The target is an ankyrin repeat domain-containing protein from Enterobacterales.

Target sequence: MDEFSLDTLKSYIEKNQTSLFYDYLIKHQLDTNINILSWCLLSIFSKSENENHQYYNLFCLVVGLFKDVNTPINGRLPLEIAYSINNIKFYIHLLLNGADPQKKNSKYKSTYEIIIKDENEKFLSYIMRYEQSLINEIQKRKSTH

Starting binder sequence: MKGFSPEDREIVEFAMENPSYVVKLVQREAPDLAPEIIRLLAMANDSGGEDDEANREFVRLYRLV

Structure prediction before any mutation:
Amino acid sequence: MDEFSLDTLKSYIEKNQTSLFYDYLIKHQLDTNINILSWCLLSIFSKSENENHQYYNLFCLVVGLFKDVNTPINGRLPLEIAYSINNIKFYIHLLLNGADPQKKNSKYKSTYEIIIKDENEKFLSYIMRYEQSLINEIQKRKSTH
Amino acid sequence: MKGFSPEDREIVEFAMENPSYVVKLVQREAPDLAPEIIRLLAMANDSGGEDDEANREFVRLYRLV
């Protein structure tokens, strides 16, 4: 009866309605569809330039649905895209979820190489530090259960 | 979150701060429960943690994982 509509999905993203967004993906069995998830992630990135964090929770949900956060989207890695839009919060989140700064994109460049060439010390400083901090916190939370 | 034990409050707070981890964990460990747990987490995010009824059900299901 209900047909899938990209306009409906786009509306849930634009209005930042995370539960309606997820329910819509589940209803249409798209929560494991890499093409739809990639489209959603690109749409969220496009709204998140220059430290716009409005869509952070929706971003985290979509990242959670990816089997591999190192899945290229139109030849670019998600970590690389977060860097290119100048959003450190998204960039850190991807690192915490297994984004590999050494993974090569379709042009055989890693996000690490791009950041090094740009001499961007801010983004460089999070590559190792943040991964260790999350591991420690998760281990701490598991021990209280 | 009034009426929550310290442990239950920490579960909700951790999940809201680490939604990608929780999504991956529940899909791996309890695939039959995962859609409902993820929906409840999305509701918690939409309410900023203010929906005590949804949070309580989230904790109940999450503890089964």
């Amino acid at each position: 009866m209900d047909e899938f509509s990209l306009d409906t999905l786009k509306s849930y993203i634009e209005k930042n309605q995370t539960s309606l967004f997820y329910d819509y993906l589940i209803k249409h069995q798209l929560d494991t569809n890499i093409n739809i998830l990639s489209w959603c992630l690109l749409s969220i990135f496009s709204k998140s330039e220059n430290e716009n964090h409005q869509y952070y929770n929706l971003f985290c949900l979509v990242v959670g649905l990816f089997k591999d956060v190192n899945t290229p989207i139109n030849g670019r890695l998600p970590l690389e895209i977060a860097y290119s839009i100048n959003n450190i919060k998204f960039y850190i989140h991807l690192l915490l979820n297994g984004a590999d700064p050494q993974k090569k994109n379709s042009k055989y460049k890693s996000t690490y190489e791009i950041i090094i060439k740009d001499e961007n010390e801010k983004f460089l400083s999070y590559i190792m530090r943040y991964e260790q901090s999350l591991i420690n916190e998760i281990q701490k939370r598991k021990s209280t259960h | 979150m009034k009426g929550f034990s310290p442990e239950d409050r920490e579960i909700v707070e951790f999940a809201m701060e680490n939604p990608s981890y929780v999504v991956k964990l529940v899909q791996r460990e309890a695939p039959d429960l995962a859609p409902e747990i993820i929906r409840l987490l999305a509701m918690a995010n939409d309410s900023g943690g203010e929906d005590d009824e949804a949070n309580r059900e989230f904790v109940r299901l999450y503890r089964l994982v």

All structures and binding effects here are model predictions, so experiments might show something different.

What happens when the starting binder, the first template, takes the replacement E to Y at position 7?

Result: The modelled interface deteriorates. E7, in the binder's first helix, has no lasting contact with the target, and the tyrosine candidate cannot be placed reliably, so contacts do not explain the loss.

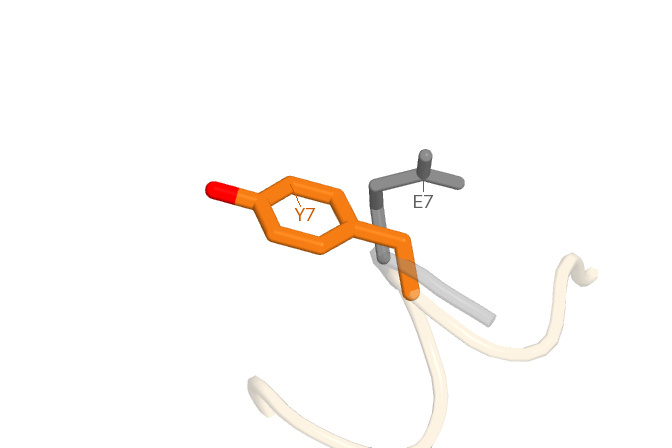
E to Y at binder position 7, with the old side chain gray and the new one orange; target residues, blue in close-ups, are too distant to appear. The close-ups each come from a single predicted structure, whose polar contacts are dashed; the text counts only contacts that most of the models share.

How does the binder fare with E to R at position 10?

Result: The modelled interface is essentially unchanged, and the template stays. The replacement reverses a charge on the first helix, but neither side chain steadily engages the target.

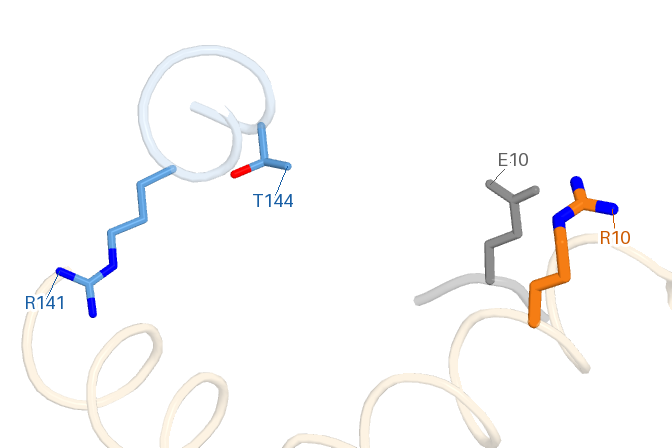
E to R at binder position 10, with target R141 and T144.

What comes of combining I to F at position 11, K to A at position 24 and I to L at position 38?

Result: The modelled interface deteriorates sharply. In the template, K24 hydrogen bonds to the backbone of target V63 and rests against G64, while binder I38 lies against target Y22 and binder I11 has no regular partner. Alanine cannot make that side-chain bond, but the candidate's placement is uncertain and no single replacement can be blamed.

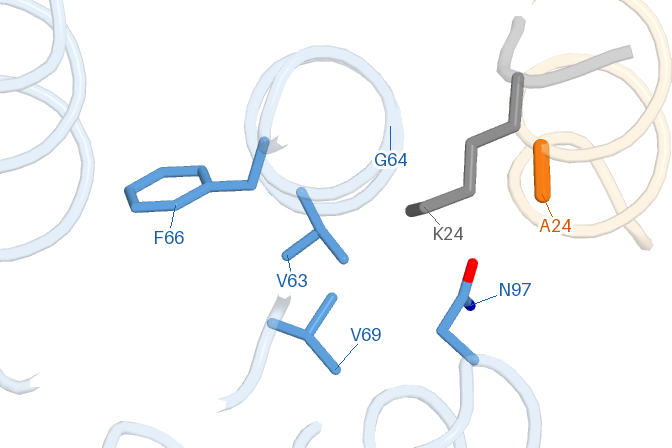
K to A at binder position 24, with target V63, G64, F66, V69 and N97.

What does Q to E at position 27 do?

Result: This candidate's modelled interface deteriorates. Q27, on the binder's second helix, only grazes target G64 and L65. Glutamate yields no dependable arrangement, though a negative charge may be unwelcome near the target's backbone carbonyls.

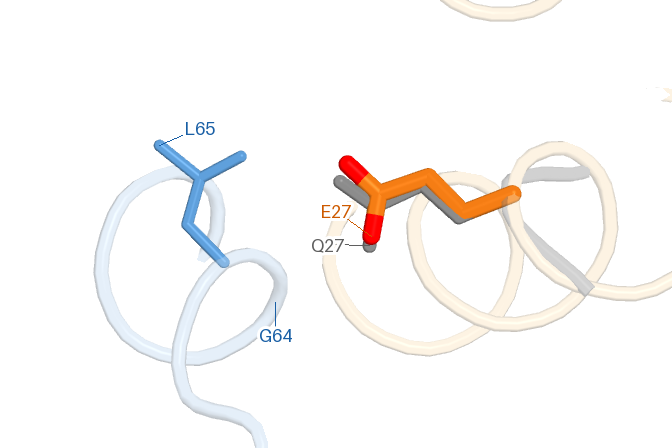
Q to E at binder position 27, with target G64 and L65.

And R to L at position 63?

Result: A large deterioration of the modelled interface follows. R63 sits in the binder's fourth helix without a stable target contact, and the candidate's position on the target is unresolved. The contacts offer no explanation.

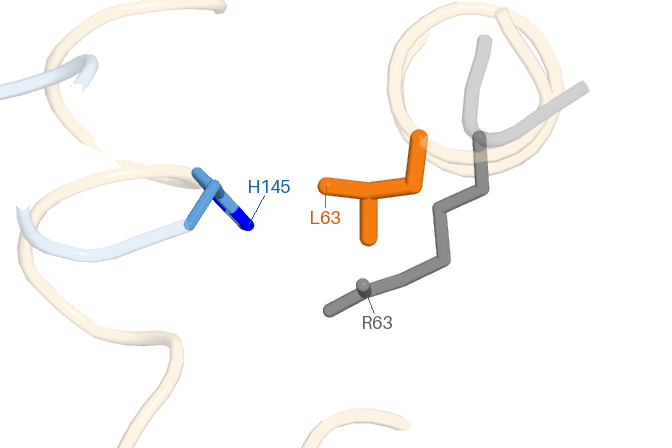
R to L at binder position 63, overlaid on the template's pose, with target H145.

What is the effect of V to F at position 23?

Result: The modelled interface deteriorates greatly. V23, on the binder's second helix, nestles against target G64 and L65. With phenylalanine there is no trustworthy placement, perhaps because a rigid ring is too bulky where the chains approach so closely.

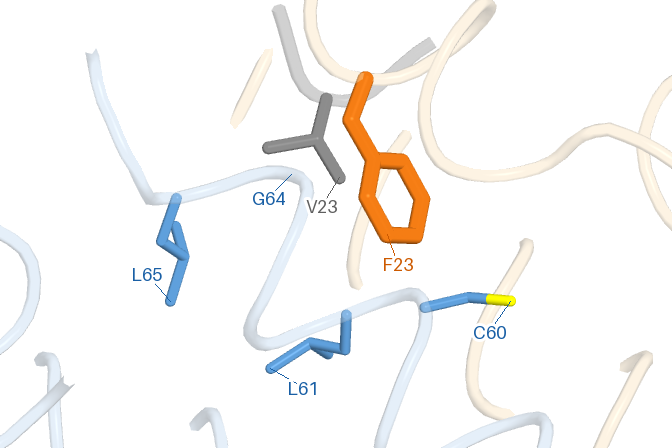
V to F at binder position 23, with target C60, L61, G64 and L65.

How does K to R at position 24 compare with the template?

Result: The modelled interface improves, and this candidate becomes the template. Binder R24 keeps lysine's hydrogen bond to the backbone of target V63 and its contact with G64, and adds bonds to the target's F66 backbone and to N97. The charge is the same, so the gain probably comes from arginine's broad guanidinium group, which donates hydrogen bonds in several directions.

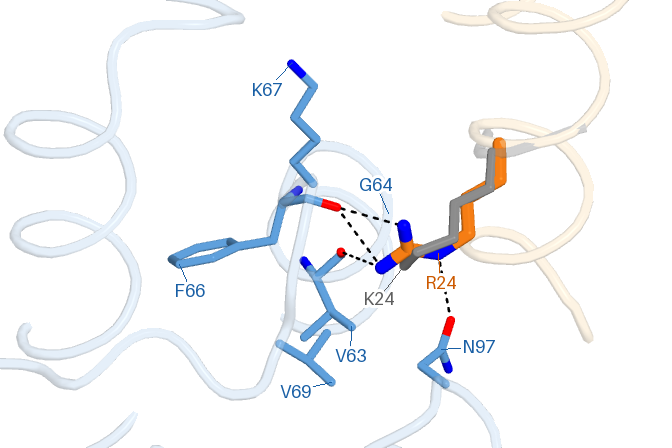
K to R at binder position 24, with target V63, G64, F66 and N97.

What follows from S to K at position 20?

Result: Here the modelled interface deteriorates severely. S20, on the binder's second helix, hydrogen bonds to the target's C60 backbone and to H93. The lysine candidate has no reliable fit, and its long, charged side chain may overshoot partners that a short hydroxyl reaches.

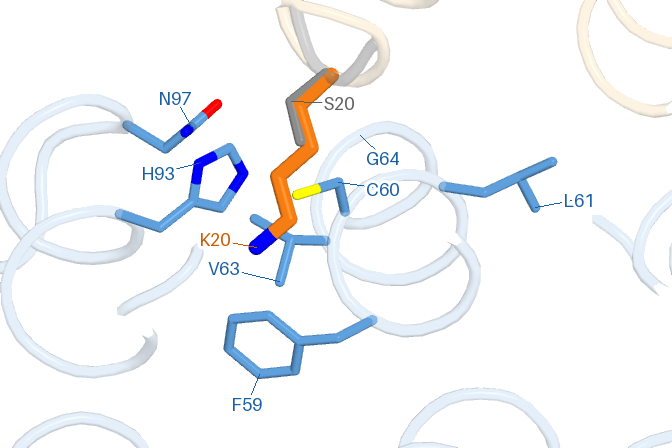
S to K at binder position 20, overlaid on the template's pose, with target C60, G64 and H93.

What about A to Q at position 42?

Result: The modelled interface deteriorates markedly. A42, on the binder's third helix, sets its methyl group against target T18 and S19. Glutamine's contacts cannot be assigned with confidence, but there may be too little room for it.

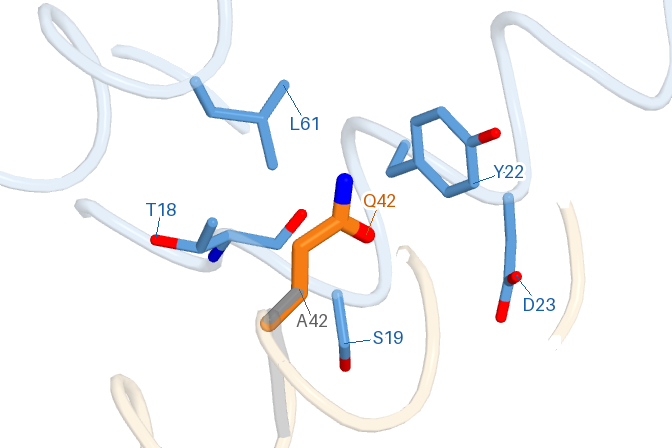
A to Q at binder position 42, overlaid on the template's pose, with target T18, S19 and Y22.

How does the design respond to D to K at position 46?

Result: Its modelled interface deteriorates steeply. D46, on the binder's third helix, lies against target T18 and hydrogen bonds to the backbones and side chains of target T18 and S19. A carboxylate suits the exposed backbone amides at the start of a helix. Lysine cannot accept such bonds, a likely reason for the loss, although its own placement is uncertain.

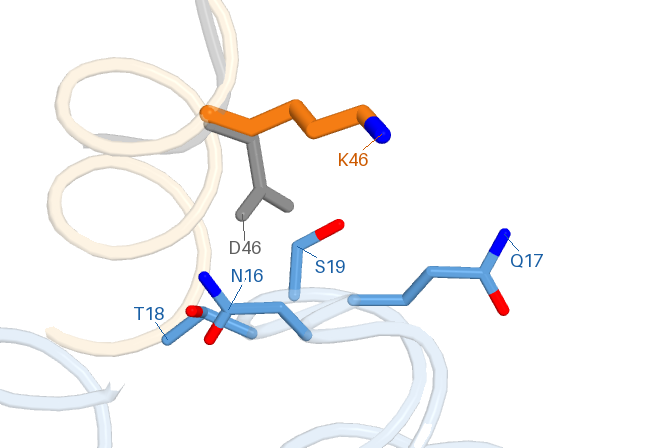
D to K at binder position 46, overlaid on the template's pose, with target N16, Q17, T18 and S19.

What if a candidate carries E to R at position 10, S to A at position 20 and A to T at position 42?

Result: The modelled interface deteriorates by a wide margin. Binder A20 touches target V63 and H93 but lacks serine's hydrogen bonds. Binder T42 still meets target T18 and S19 and also reaches L61, while binder R10 remains unengaged. Lost bonds at position 20 or crowding at 42 could be responsible; this candidate does not separate them.

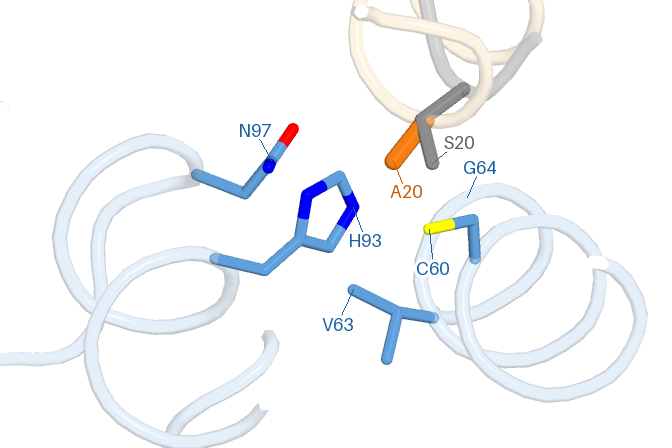
S to A at binder position 20, with target C60, V63 and H93.

What do E to Q at position 10, F to M at position 14 and V to M at position 23 do together?

Result: With these, the modelled interface deteriorates. Binder position 10 stays unengaged, and M14 loses phenylalanine's contact with target T144. Binder M23 reaches target L61 as well as G64 and L65. Meanwhile target G64 gains a backbone hydrogen bond from binder Q27 and loses its packing with binder R24. The longer methionine may shift its neighbours, but its effect is not isolated.

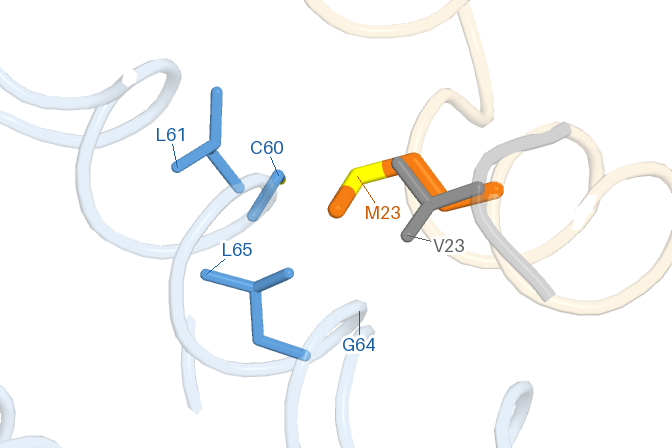
V to M at binder position 23, with target C60, L61, G64 and L65.

How about K to R at position 2, Q to R at position 27 and L to K at position 33?

Result: The modelled interface improves, and all three replacements enter the template. Where glutamine only brushed the surface, binder R27 forms a salt bridge with target D31, hydrogen bonds to the backbones of D31 and L65, and lies along L65. Binder P35 also comes against target I26. The binder's R2, in a loop, and K33, in the third helix, make no persistent contacts, so R27 is the likeliest contributor, though it is not changed alone here.

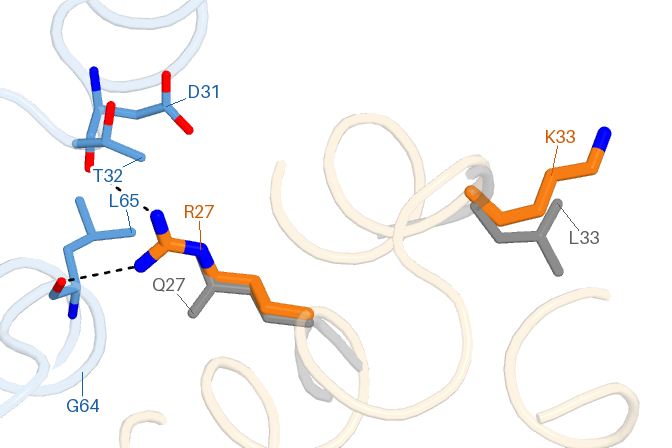
Q to R at binder position 27 and L to K at position 33, with target D31, T32, G64 and L65.

What happens with R to K at position 27?

Result: The modelled interface deteriorates heavily. Binder K27 merely skims target L65, without the salt bridge or backbone bonds, and binder P35 parts from target I26. Positive charge alone seems insufficient, which points to arginine's reach and hydrogen bonding.

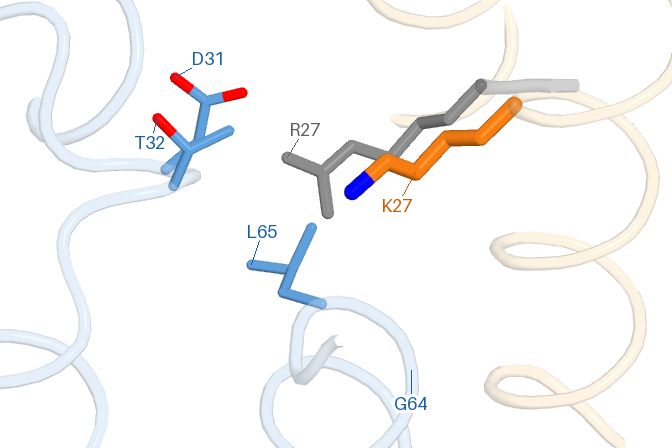
R to K at binder position 27, with target D31, T32, G64 and L65.

Where does R to E at position 60 lead?

Result: The modelled interface deteriorates. Neither residue at this site on the binder's fourth helix holds a contact with the target, so the cost of reversing the charge goes unexplained.

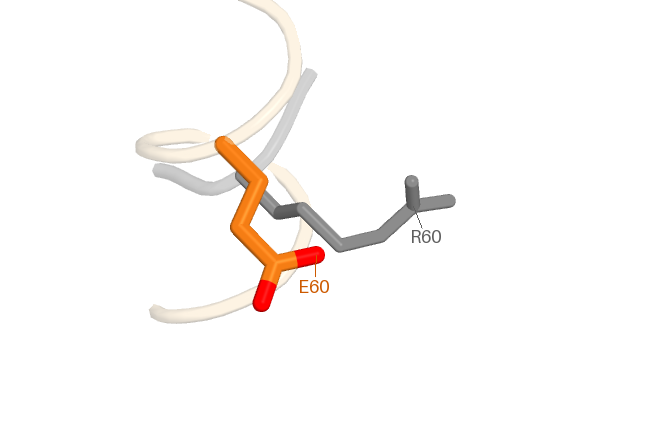
R to E at binder position 60, with no target residue near enough to draw.

What does N to V at position 45 change?

Result: The modelled interface improves, and V45 joins the template. Like asparagine, valine on the binder's third helix leans against target N57, while neighbouring binder D46 loses its bond to the side chain of target S19. A compact nonpolar group may sit more comfortably here, but the contacts alone do not account for the gain.

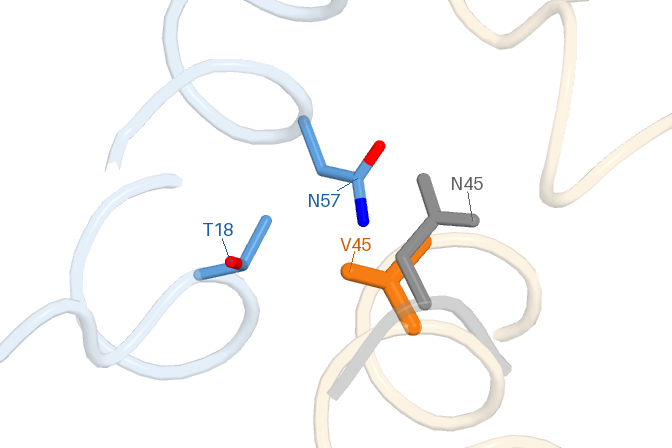
N to V at binder position 45, with target T18 and N57.

How does R to F at position 27 turn out?

Result: There is a sharp deterioration in the modelled interface. In the current template, R27 lies along target L65 and hydrogen bonds to its backbone. The candidate cannot be positioned with confidence, plausibly because phenylalanine offers neither a side-chain hydrogen bond donor nor a positive charge.

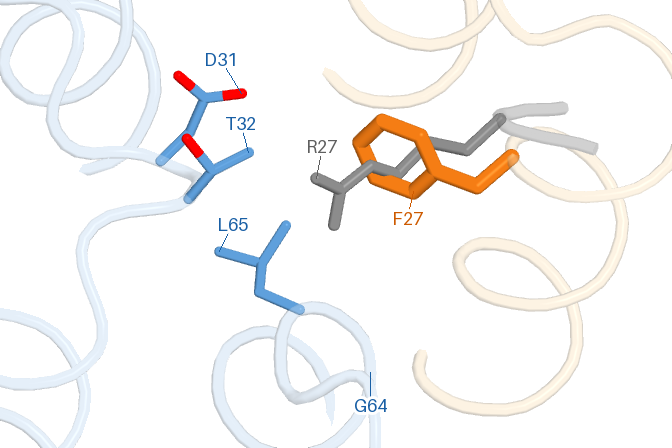
R to F at binder position 27, with target D31, T32, G64 and L65.

And what of P to I at position 19?

Result: This time the modelled interface improves, so I19 is carried into the template. Proline, early in the binder's second helix, touches target C60, whereas isoleucine spreads across target N57, C60 and L61. Its branched hydrocarbon side chain probably buries more of this target helix.

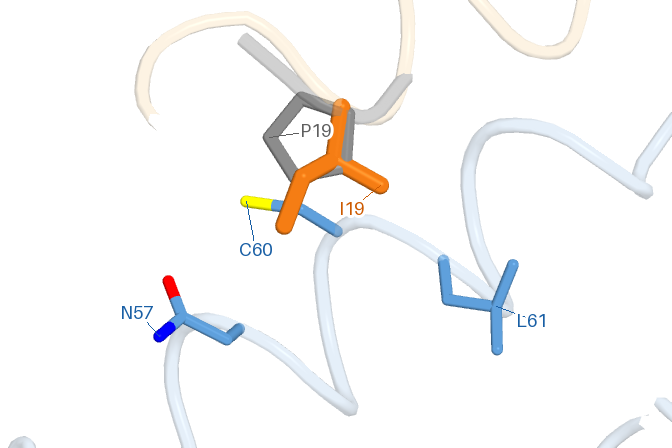
P to I at binder position 19, with target N57, C60 and L61.

What is the outcome of S to Y at position 20?

Result: The modelled interface deteriorates, and the template keeps serine. Binder Y20 contacts target V63, G64, V69, H93 and N97 and bonds to the N97 backbone, but gives up serine's bonds to target C60 and H93. Binder R24 trades its backbone bond with target V63 for one with K67, and binder V23 loses target L65. The ring's wider coverage appears not to repay these disturbances.

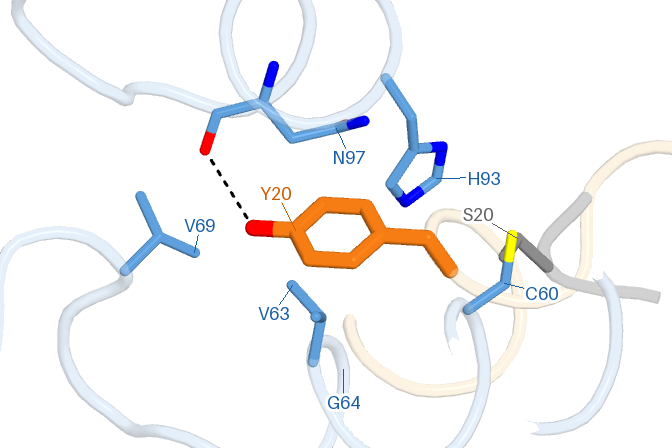
S to Y at binder position 20, with target C60, V63, G64, V69, H93 and N97.

The best design overall carries K to R at position 2, P to I at position 19, K to R at position 24, Q to R at position 27, L to K at position 33 and N to V at position 45. Its modelled interface is greatly improved over the start and is predicted with confidence.

Final binder sequence: MRGFSPEDREIVEFAMENISYVVRLVRREAPDKAPEIIRLLAMAVDSGGEDDEANREFVRLYRLV

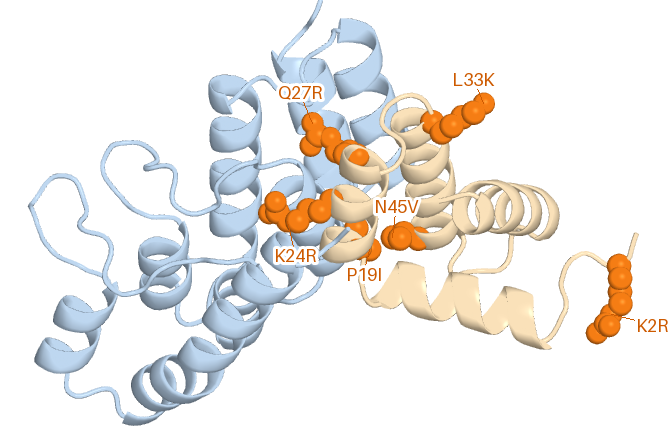
The whole final complex, with the target pale blue, the binder pale orange and the side chains that differ from the start as orange spheres.

What, then, does this target want from a binder?

The predictions favor an interface carried by the binder's second and third helices. On the second, they favor a branched hydrophobic residue at 19 against target N57, C60 and L61, a small hydroxyl at 20 bonding to target C60 and H93, and a compact valine at 23 against target G64 and L65. Arginine is preferred to lysine at 24, where it bonds to target N97 and the V63 and F66 backbones, and at 27, where it pairs with target D31 and bonds to the L65 backbone.

On the third helix, the favored design has a small alanine at 42 and an aspartate at 46 facing target T18 and S19, with valine at 45 against target N57. Binder P35 rests on target I26, binder I38 on target Y22, and binder R39 on target Y22 and D23, although none of these binder positions is varied alone.

The predictions disfavor bulky side chains at binder positions 20, 23 and 42, lysine at 46, and glutamate, lysine or phenylalanine at 27. They also favor keeping binder E7, R60 and R63, a reminder that a residue without lasting target contacts is not necessarily free to change.